# Reviewing antibody substitutions against a DUF4902 protein

The target was a DUF4902 domain-containing protein from Sphingomonadaceae, possibly a single domain of the full protein.

Target sequence: MRSHLEFRSGALRDPPATALRGELLARQLMIGLPAQGYRIKNVVAEDWGWCVAVDNPGFALWIGCGALVGHDDGHLCFIHPSKPRLWTWMGRVDARETVDRLASALESCIRRSGVAHHLRWWSEEEVKAGRR

The binder was an antibody Fv with a heavy chain (HC) and a light chain (LC).

Starting design: VH: QVQLTESGPGLVAPSQSLSITCTVSGFDLIYYAVHWVRQPPGKGLEWLVVIYMLNMKAYNSALKSRLSISKDNSKSQVFLKMNSLQTDDTAMYYCARLGLHVYWGQGTTLTVSS VL: DIELTQSPATLSVTPGDSVSLSCRASQSIYKHLHWYQQKSHESPRLLIKYASQLVSGIPSRFSGSGSGTDFTLSINSVETEDFGMYFCQQSKSEPYTFGGGTKLEIK

Here is the predicted structure of the unmutated complex.
């Protein structure tokens, strides 16, 4: 299951004075995801950047927007949930189809910008094991 | 609530290796970087190393030949190793999150003595 | 590496005095400068982030200013609880670095 997306883009580079990287990327998603039928629930700051929460029945669904360390033009997105099944108030729910659709929508937003390159997806298992 | 807790050997002989564990709770290591910082008695803070969510790492330039860092995401643990200890490696060792919100562990004392 | 130089090394004051602590970076770090307080036998406590943003729960007598290479932490009307060590730290680039510290002590 697609969990983390890294890519490079000079056009989405936050100004050097920006306290919290990932702001321009989050703004792009605030435009691109609604164009694909998603409703943005909120956008909040986190240690790693900006959390873009998306309306979803049954469980929390959000995209983190942050920096890819070591690269001024490096970007990292990640999707919650990162696990295929969740415990909810209604019991265990399968998140795979919902996450896969959002991962495709996210990639489409990034590719349509025309300014992104070196796109690479990571599963949660790959993240836990480190880069392969 | 976010917590970081260091555990280490306390006392180590010179030339031996240090292994210190940081156990975290209240956050997932797949989303957050963890830093190590030390403080010799009566002295300032010295940043040692960071491990990022995709296992990218960065090291203190003067110490990088002796340092290694790893983590086990499933155990919520970060591991610091330092080789070839000398008496001037005696310090309090902290793990920390140093982002938008800052959280420090309580620290663990390492004494390097014959 | 980005070097941070704190001055003065020691600042002796009477409660009620107002003080300023300096931190100078060896190259521009924009606003990626943070100020910590540390009392004996405690972990560092963040006071100011990103040069001038007061952390929630920190008294308003603390303030930070500066950008680029020159930064200042100001304490308006020092209280007895403010005595201790103060460190600046940069997060512009790895390795992160701390200043050498300023000791604020009672005169």
């Amino acid at each position: 299951m697609r969990s983390h997306l890294e890519f490079r883009s000079g056009a989405l580079r936050d100004p050097p004075a920006t306290a919290l990287r990932g702001e321009l990327l989050a703004r792009q998603l605030m435009i691109g995801l609604p164009a694909q039928g998603y409703r943005i629930k909120n956008v909040v700051a986190e240690d790693w950047g900006w959390c873009v929460a998306v309306d979803n029945p049954g469980f929390a669904l959000w995209i983190g927007c942050g920096a890819l360390v070591g690269h001024d033009d490096g970007h990292l997105c990640f999707i919650h949930p990162s696990k295929p099944r969740l415990w909810t108030w209604m019991g265990r729910v399968d998140a795979r189809e919902t996450v896969d659709r959002l991962a495709s929508a996210l990639e489409s937003c990034i590719r349509r910008s025309g300014v992104a390159h070196h796109l690479r997806w990571w599963s949660e298992e790959e993240v836990k094991a480190g880069r392969r | 609530q976010v917590q970081l807790t260091e555990s280490g050997p306390g006392l180590v002989a010179p030339s031996q290796s240090l292994s210190i564990t940081c156990t975290v709770s209240g956050f997932d290591l797949i989303y957050y970087a963890v830093h190590w910082v030390r403080q010799p008695p009566g002295k300032g803070l010295e940043w040692l190393v960071v491990i990022y969510m995709l296992n990218m790492k960065a090291y203190n330039s003067a110490l990088k030949s002796r340092l290694s860092i790893s983590k086990d995401n499933s155990k919520s643990q970060v591991f610091l190793k330092m080789n070839s200890l000398q008496t001037d490696d005696t310090a309090m060792y902290y793990c920390a999150r140093l982002g938008l919100h800052v959280y420090w562990g309580q620290g663990t004392t390492l004494t390097v003595s014959s | 590496d980005i070097e941070l130089t704190q001055s003065p090394a020691t600042l002796s004051v009477t409660p009620g005095d107002s003080v300023s602590l300096s931190c100078r970076a060896s190259q521009s770090i924009y606003k990626h400068l943070h100020w910590y307080q540390q009392k004996s036998h405690e972990s560092p406590r963040l006071l100011i982030k990103y040069a001038s943003q007061l952390v929630s729960g920190i008294p308003s007598r603390f303030s930070g200013s500066g950008s680029g290479t020159d930064f200042t932490l100001s304490i308006n009307s020092v209280e007895t609880e403010d005595f201790g060590m103060y460190f600046c730290q940069q997060s512009k680039s790895e390795p992160y670095t701390f200043g050498g510290g300023t000791k604020l002590e009672i005169k």

The site included an acidic loop (Ala45, Glu46, Asp47, Trp48), a hydrophobic strand surface (Trp62, Leu76, Phe78) and a loop running from Pro16 to Leu20. It also took in Val69 and the helical residues Val127 and Lys128.

Binder residues are marked HC or LC, and unmarked residues belong to the target. Numbering is sequential along each chain and follows no antibody scheme. All structures and binding outcomes here were computed, not measured.

## HC Y52F

The HC Y52F substitution in CDR-H2 left predicted binding about the same. Tyrosine and phenylalanine both rested against target Val69, suggesting that the hydroxyl added little to this contact. The starting design remained the current lead.

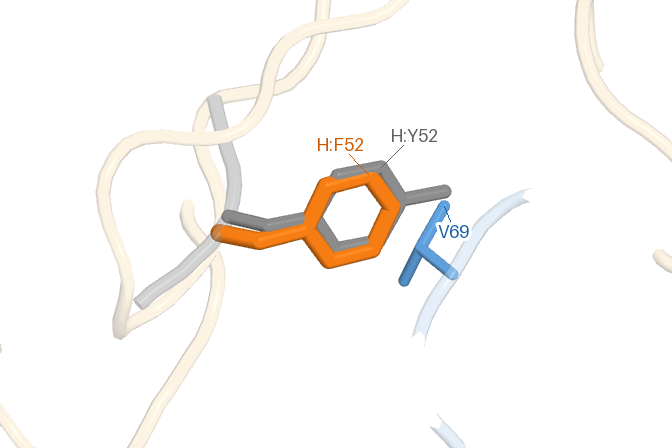
HC Y52F is shown beside target Val69, with the old side chain gray, the new one orange and the target blue. Each close-up shows one of several predicted models, with close polar atoms joined by dashes; some don't hold up in repeat predictions, and the text doesn't count them.

## HC I30A

HC I30A, in CDR-H1, was predicted to stabilize the complex and became the current lead. The isoleucine had made a backbone hydrogen bond to target His4 and lain against Glu124 and Val127, whereas alanine kept no lasting contact. HC Leu54 also lost its contact with Trp122, and HC Asn73 in the framework lost its hydrogen bond and packing with Lys128.

These losses did not explain the gain. The smaller side chain may have let the rest of the interface settle more comfortably.

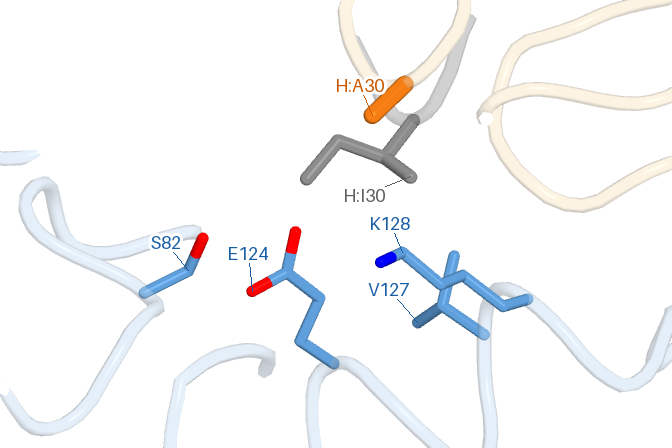
HC I30A is shown with target Ser82, Glu124, Val127 and Lys128.

## HC M53F, HC L54Q and HC L100K

The mutant combining HC M53F and HC L54Q in CDR-H2 with HC L100K in CDR-H3 ranked far worse and was dropped. In the current lead, HC Met53 touched target Phe78, and HC Leu54 lay against Leu76 and Val127. HC Leu100 contacted Leu20 and Ala45 through Asp47, with a backbone hydrogen bond to Asp47.

The mutant could not be placed reliably on the target. Putting polar or charged groups where leucines had met nonpolar surfaces was a plausible cost, but no single substitution could be blamed.

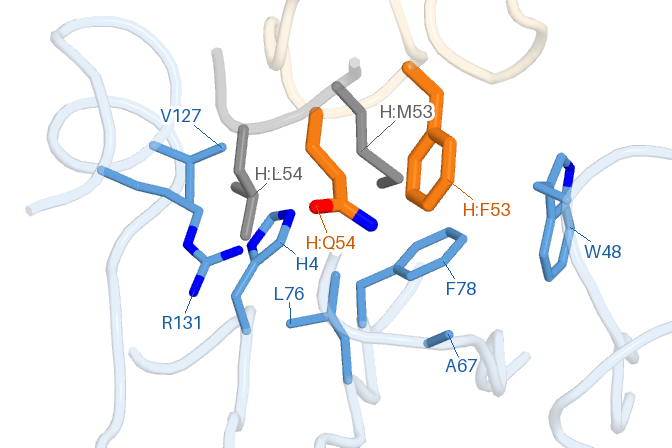
HC L54Q and HC M53F are shown among target residues including Leu76, Phe78 and Val127.

## LC K92Y

Predicted affinity was higher with LC K92Y in CDR-L3, and the substitution was carried forward. Lysine and tyrosine each only grazed target Pro16, so the contacts did not reveal why a neutral aromatic ring did better than a flexible, positively charged side chain.

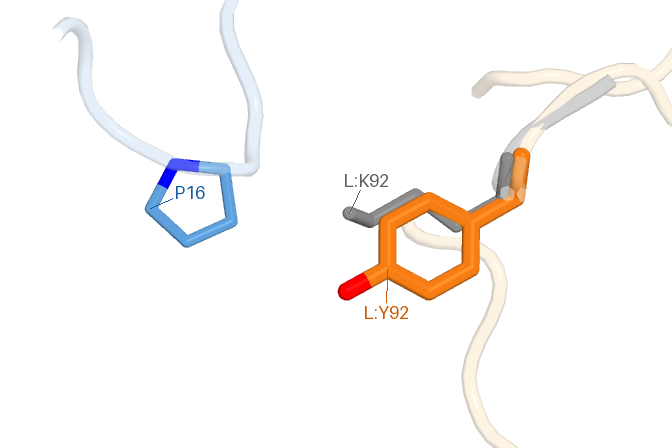
LC K92Y is shown near target Pro16.

## LC H32N

LC H32N, in CDR-L1, was strongly disfavored by the calculation and was not kept. The histidine had hydrogen-bonded to the backbone of target Pro16 and Thr18 while resting on Ala19. The mutant gave no dependable binding geometry. Asparagine can also donate hydrogen bonds, but it may have lacked the reach and flat ring that suited this loop.

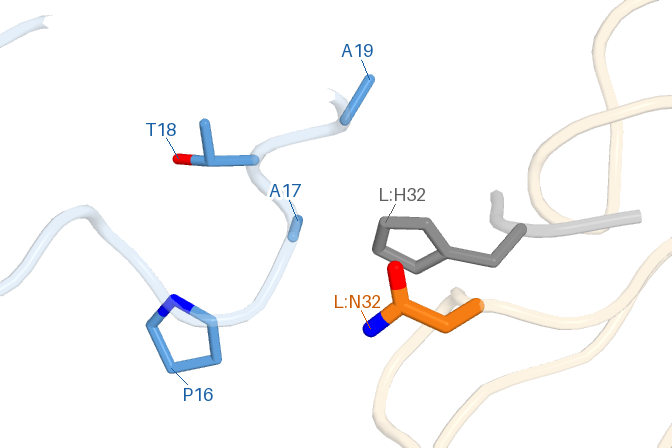
LC H32N is shown with target Pro16, Ala17, Thr18 and Ala19.

## HC N55F

With HC N55F in CDR-H2, predicted binding was stronger, and this mutant became the current lead. Asparagine had made no persistent contact, while phenylalanine leaned against target Lys128. An aromatic ring can cover the aliphatic stem of a lysine, and added packing of this kind probably contributed.

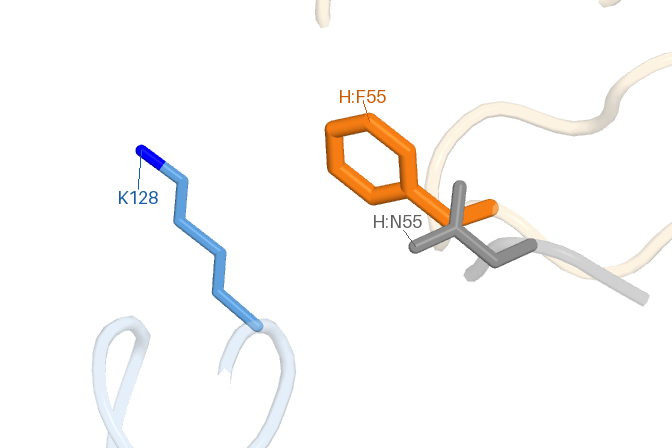
HC N55F is shown next to target Lys128.

## HC R97W, HC L100Y and LC Y30L

Together, HC R97W and HC L100Y in CDR-H3 and LC Y30L in CDR-L1 were predicted to destabilize the complex severely, so the current lead stood. HC Arg97 had formed a salt bridge with target Asp47. HC Leu100 had lain along Ala45 through Asp47, and LC Tyr30 had covered Pro16 and Ala17.

The mutant's position was too uncertain to assign new contacts. Losing the charge pair while crowding the acidic loop with large rings was a possible cause, although the individual effects could not be separated.

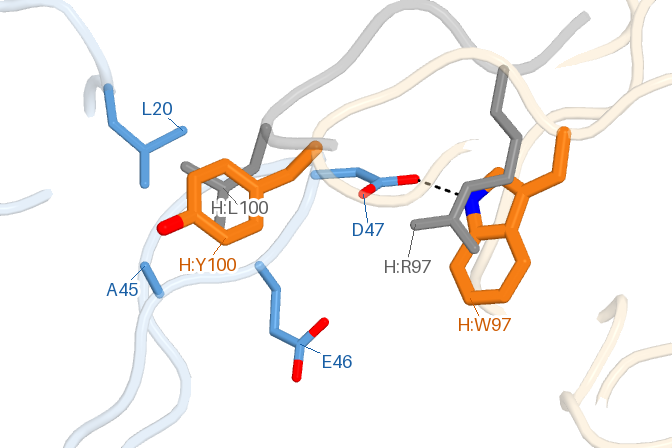
HC L100Y and HC R97W are shown with target Leu20, Ala45, Glu46 and Asp47.

## HC Y31M, HC L54F and LC Y30F

Predicted affinity was far lower for the mutant carrying HC Y31M, HC L54F and LC Y30F, and it was set aside. In CDR-H1, methionine preserved HC Tyr31's backbone hydrogen bond to target Trp48 and its contact with Trp62. It lost the packing against Phe78 and the hydrogen bond to His80.

HC Phe54 retained Leu76 but exchanged His4 and Val127 for Phe78, while LC Phe30 retained Pro16 and lost Ala17. Removing a ring from the target's aromatic patch may have mattered, but that substitution was never tested alone.

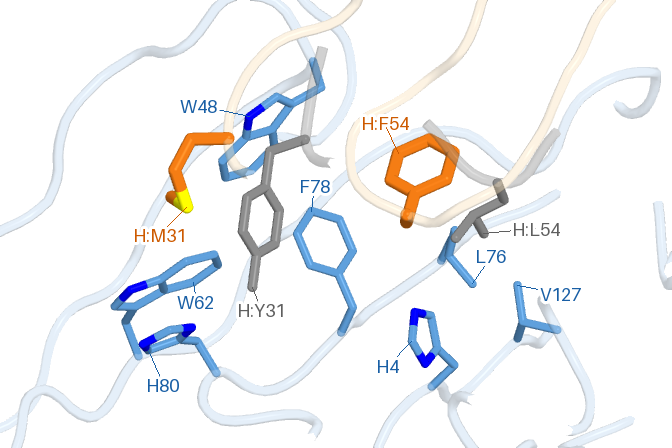
HC L54F and HC Y31M are shown with target residues including Trp48, Trp62, Leu76, Phe78 and His80.

## LC H32N in the HC Phe55 background

Tried again on the current lead, which now carried HC Phe55, LC H32N ranked far worse and was discarded. Histidine's hydrogen bond to the backbone of target Pro16 disappeared, and asparagine only brushed Ala19. This supported the inference that the shorter side chain could not reach the loop's backbone well.

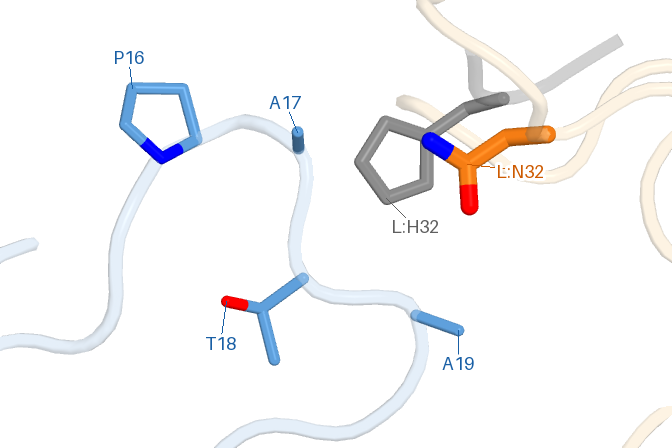
LC H32N is shown beside the target loop from Pro16 to Ala19.

## HC M56Q, HC G99R and LC K31S

The combination of HC M56Q, HC G99R and LC K31S was favored by the calculation, and all three entered the current lead. In CDR-H2, HC Gln56 touched target Val69 as methionine had. In CDR-H3, HC Arg99 lay against Asp47, which glycine had scarcely reached. Neither residue at LC position 31, in CDR-L1, engaged the target consistently.

Elsewhere, HC Tyr31 traded its backbone hydrogen bond to Trp48 for packing, HC Tyr32 gained packing against Glu46, and HC Leu100 lost its backbone hydrogen bond to Asp47. Extra positive charge beside the acidic loop may have helped, but no new salt bridge appeared and no mutant isolated the arginine.

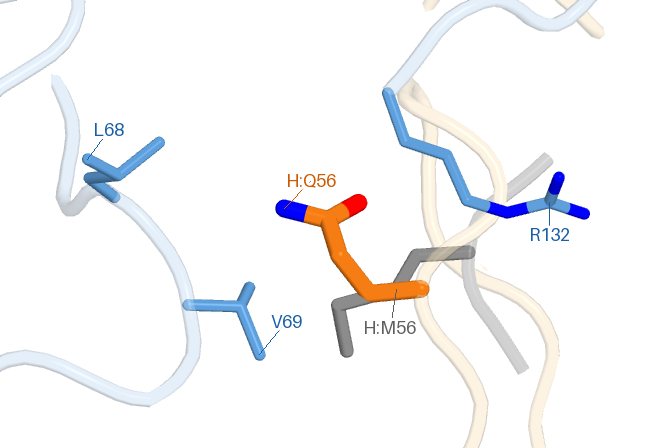
HC M56Q is shown with target Leu68, Val69 and Arg132.

## HC L54F

On its own, HC L54F made predicted binding weaker, so leucine stayed. Phenylalanine kept the contacts with target Leu76 and Val127 and added His4. HC Tyr31 gained hydrogen bonds to Trp48 and His80, and HC Leu100 gained contact with Asp47. However, packing was lost between HC Tyr31 and Trp48 and between HC Tyr32 and Glu46. The bulkier ring may have shifted CDR-H1 into a poorer fit against the acidic loop.

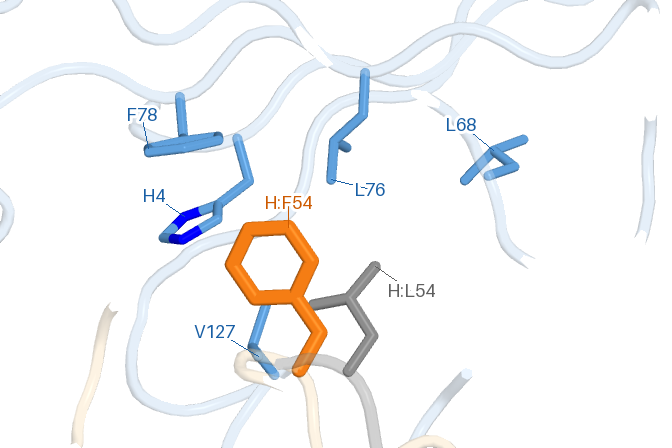
HC L54F is shown with target His4, Leu68, Leu76, Phe78 and Val127.

## HC F55M

HC F55M ranked about level with the current lead and was not adopted. By this stage, the phenylalanine only skimmed target Val127, Lys128, Gly130 and Arg132. Methionine settled against Lys128 and Gly130, and HC Tyr31 gained a hydrogen bond to His80. This edge of the site appeared to accept either hydrophobic side chain.

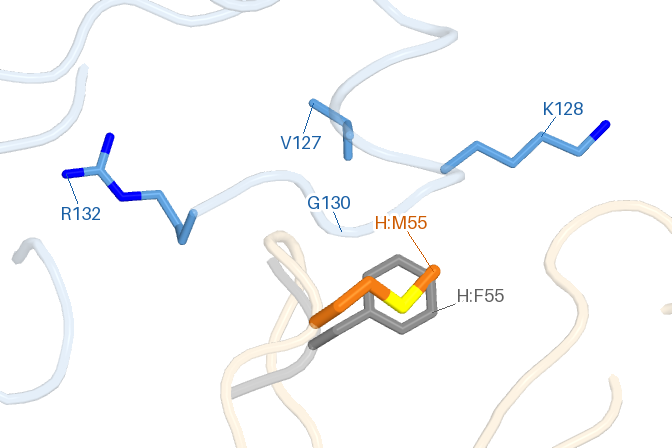
HC F55M is shown with target Val127, Lys128, Gly130 and Arg132.

## HC H101N

Predicted affinity was essentially unchanged by HC H101N in CDR-H3, and histidine was retained. Both residues made a backbone hydrogen bond to target Asp47, which probably explained the tolerance for a different side chain. HC Tyr31 again gained a hydrogen bond to His80 without evident benefit.

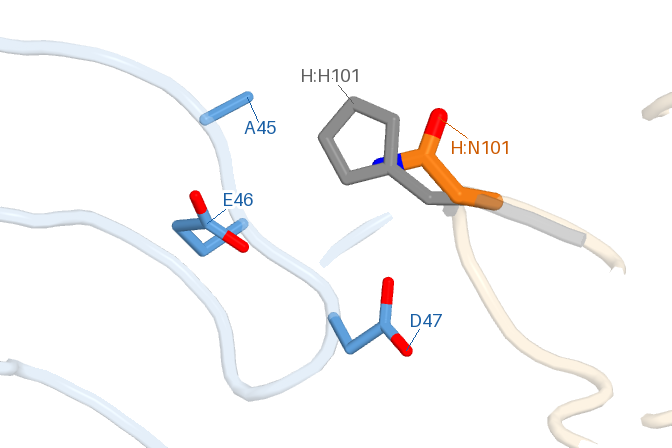
HC H101N is shown with target Ala45, Glu46 and Asp47.

## HC L54N

HC L54N was predicted to destabilize the complex, and the current lead was kept. Leucine had nestled against target Leu76 and Val127, whereas asparagine made only glancing contact with those residues, Glu6 and Arg131. HC Tyr32 lost its packing against Glu46, although HC Tyr31 gained the hydrogen bond to His80. Together with the phenylalanine result, this suggested that the position needed both hydrophobicity and a leucine-like shape.

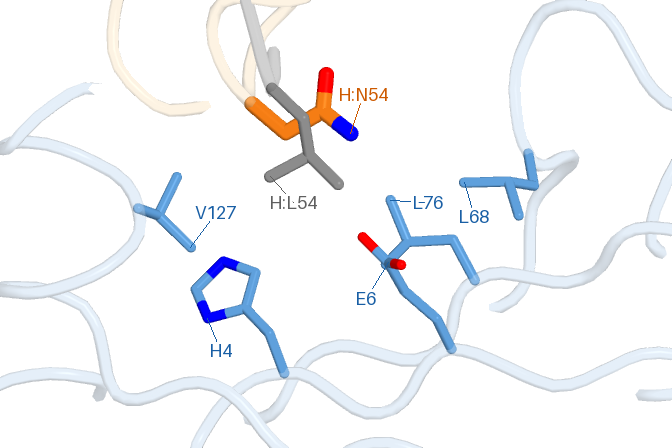
HC L54N is shown with target His4, Glu6, Leu68, Leu76 and Val127.

## The final design

The best design carried HC I30A, HC N55F, HC M56Q, HC G99R, LC K31S and LC K92Y. It ranked far better than the starting design, and its interface was predicted with confidence.

Final design: VH: QVQLTESGPGLVAPSQSLSITCTVSGFDLAYYAVHWVRQPPGKGLEWLVVIYMLFQKAYNSALKSRLSISKDNSKSQVFLKMNSLQTDDTAMYYCARLRLHVYWGQGTTLTVSS VL: DIELTQSPATLSVTPGDSVSLSCRASQSIYSHLHWYQQKSHESPRLLIKYASQLVSGIPSRFSGSGSGTDFTLSINSVETEDFGMYFCQQSYSEPYTFGGGTKLEIK

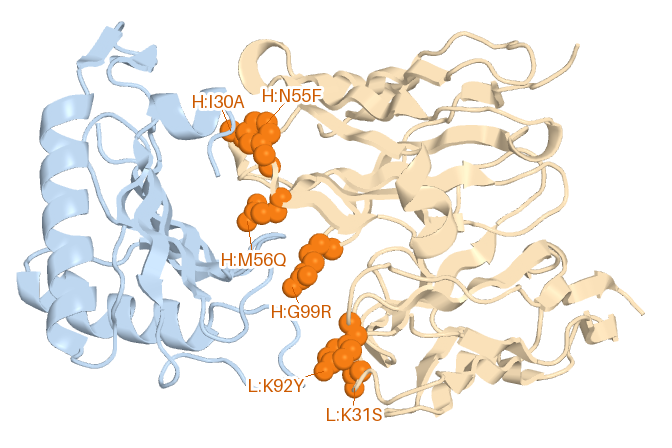
The whole final complex is shown with the target pale blue, the binder pale orange and the side chains that differ from the start as orange spheres.

## What the predictions favored

At the acidic loop, the favored design placed HC Arg97 in a salt bridge with target Asp47, with HC Arg99 alongside. HC Tyr32 hydrogen-bonded to Glu46, and HC Leu100 supplied aliphatic packing. On the hydrophobic surface, the ring of HC Tyr31 met Trp48, Trp62 and Phe78, while HC Met53 also touched Phe78. The case for these residues rested on contacts and combined substitutions.

Single substitutions gave firmer guidance. The predictions favored leucine at HC 54, against Leu76 and Val127, and histidine at LC 32, against the Pro16 loop, which LC Tyr30 and LC Tyr50 also contacted. They preferred a small residue at HC 30, phenylalanine or methionine at HC 55, and tyrosine over lysine at LC 92. HC 52 tolerated phenylalanine, and HC 101 tolerated asparagine.

The calculations argued against asparagine at LC 32, a larger aromatic or small polar residue at HC 54, and replacing several of the central contact residues at once.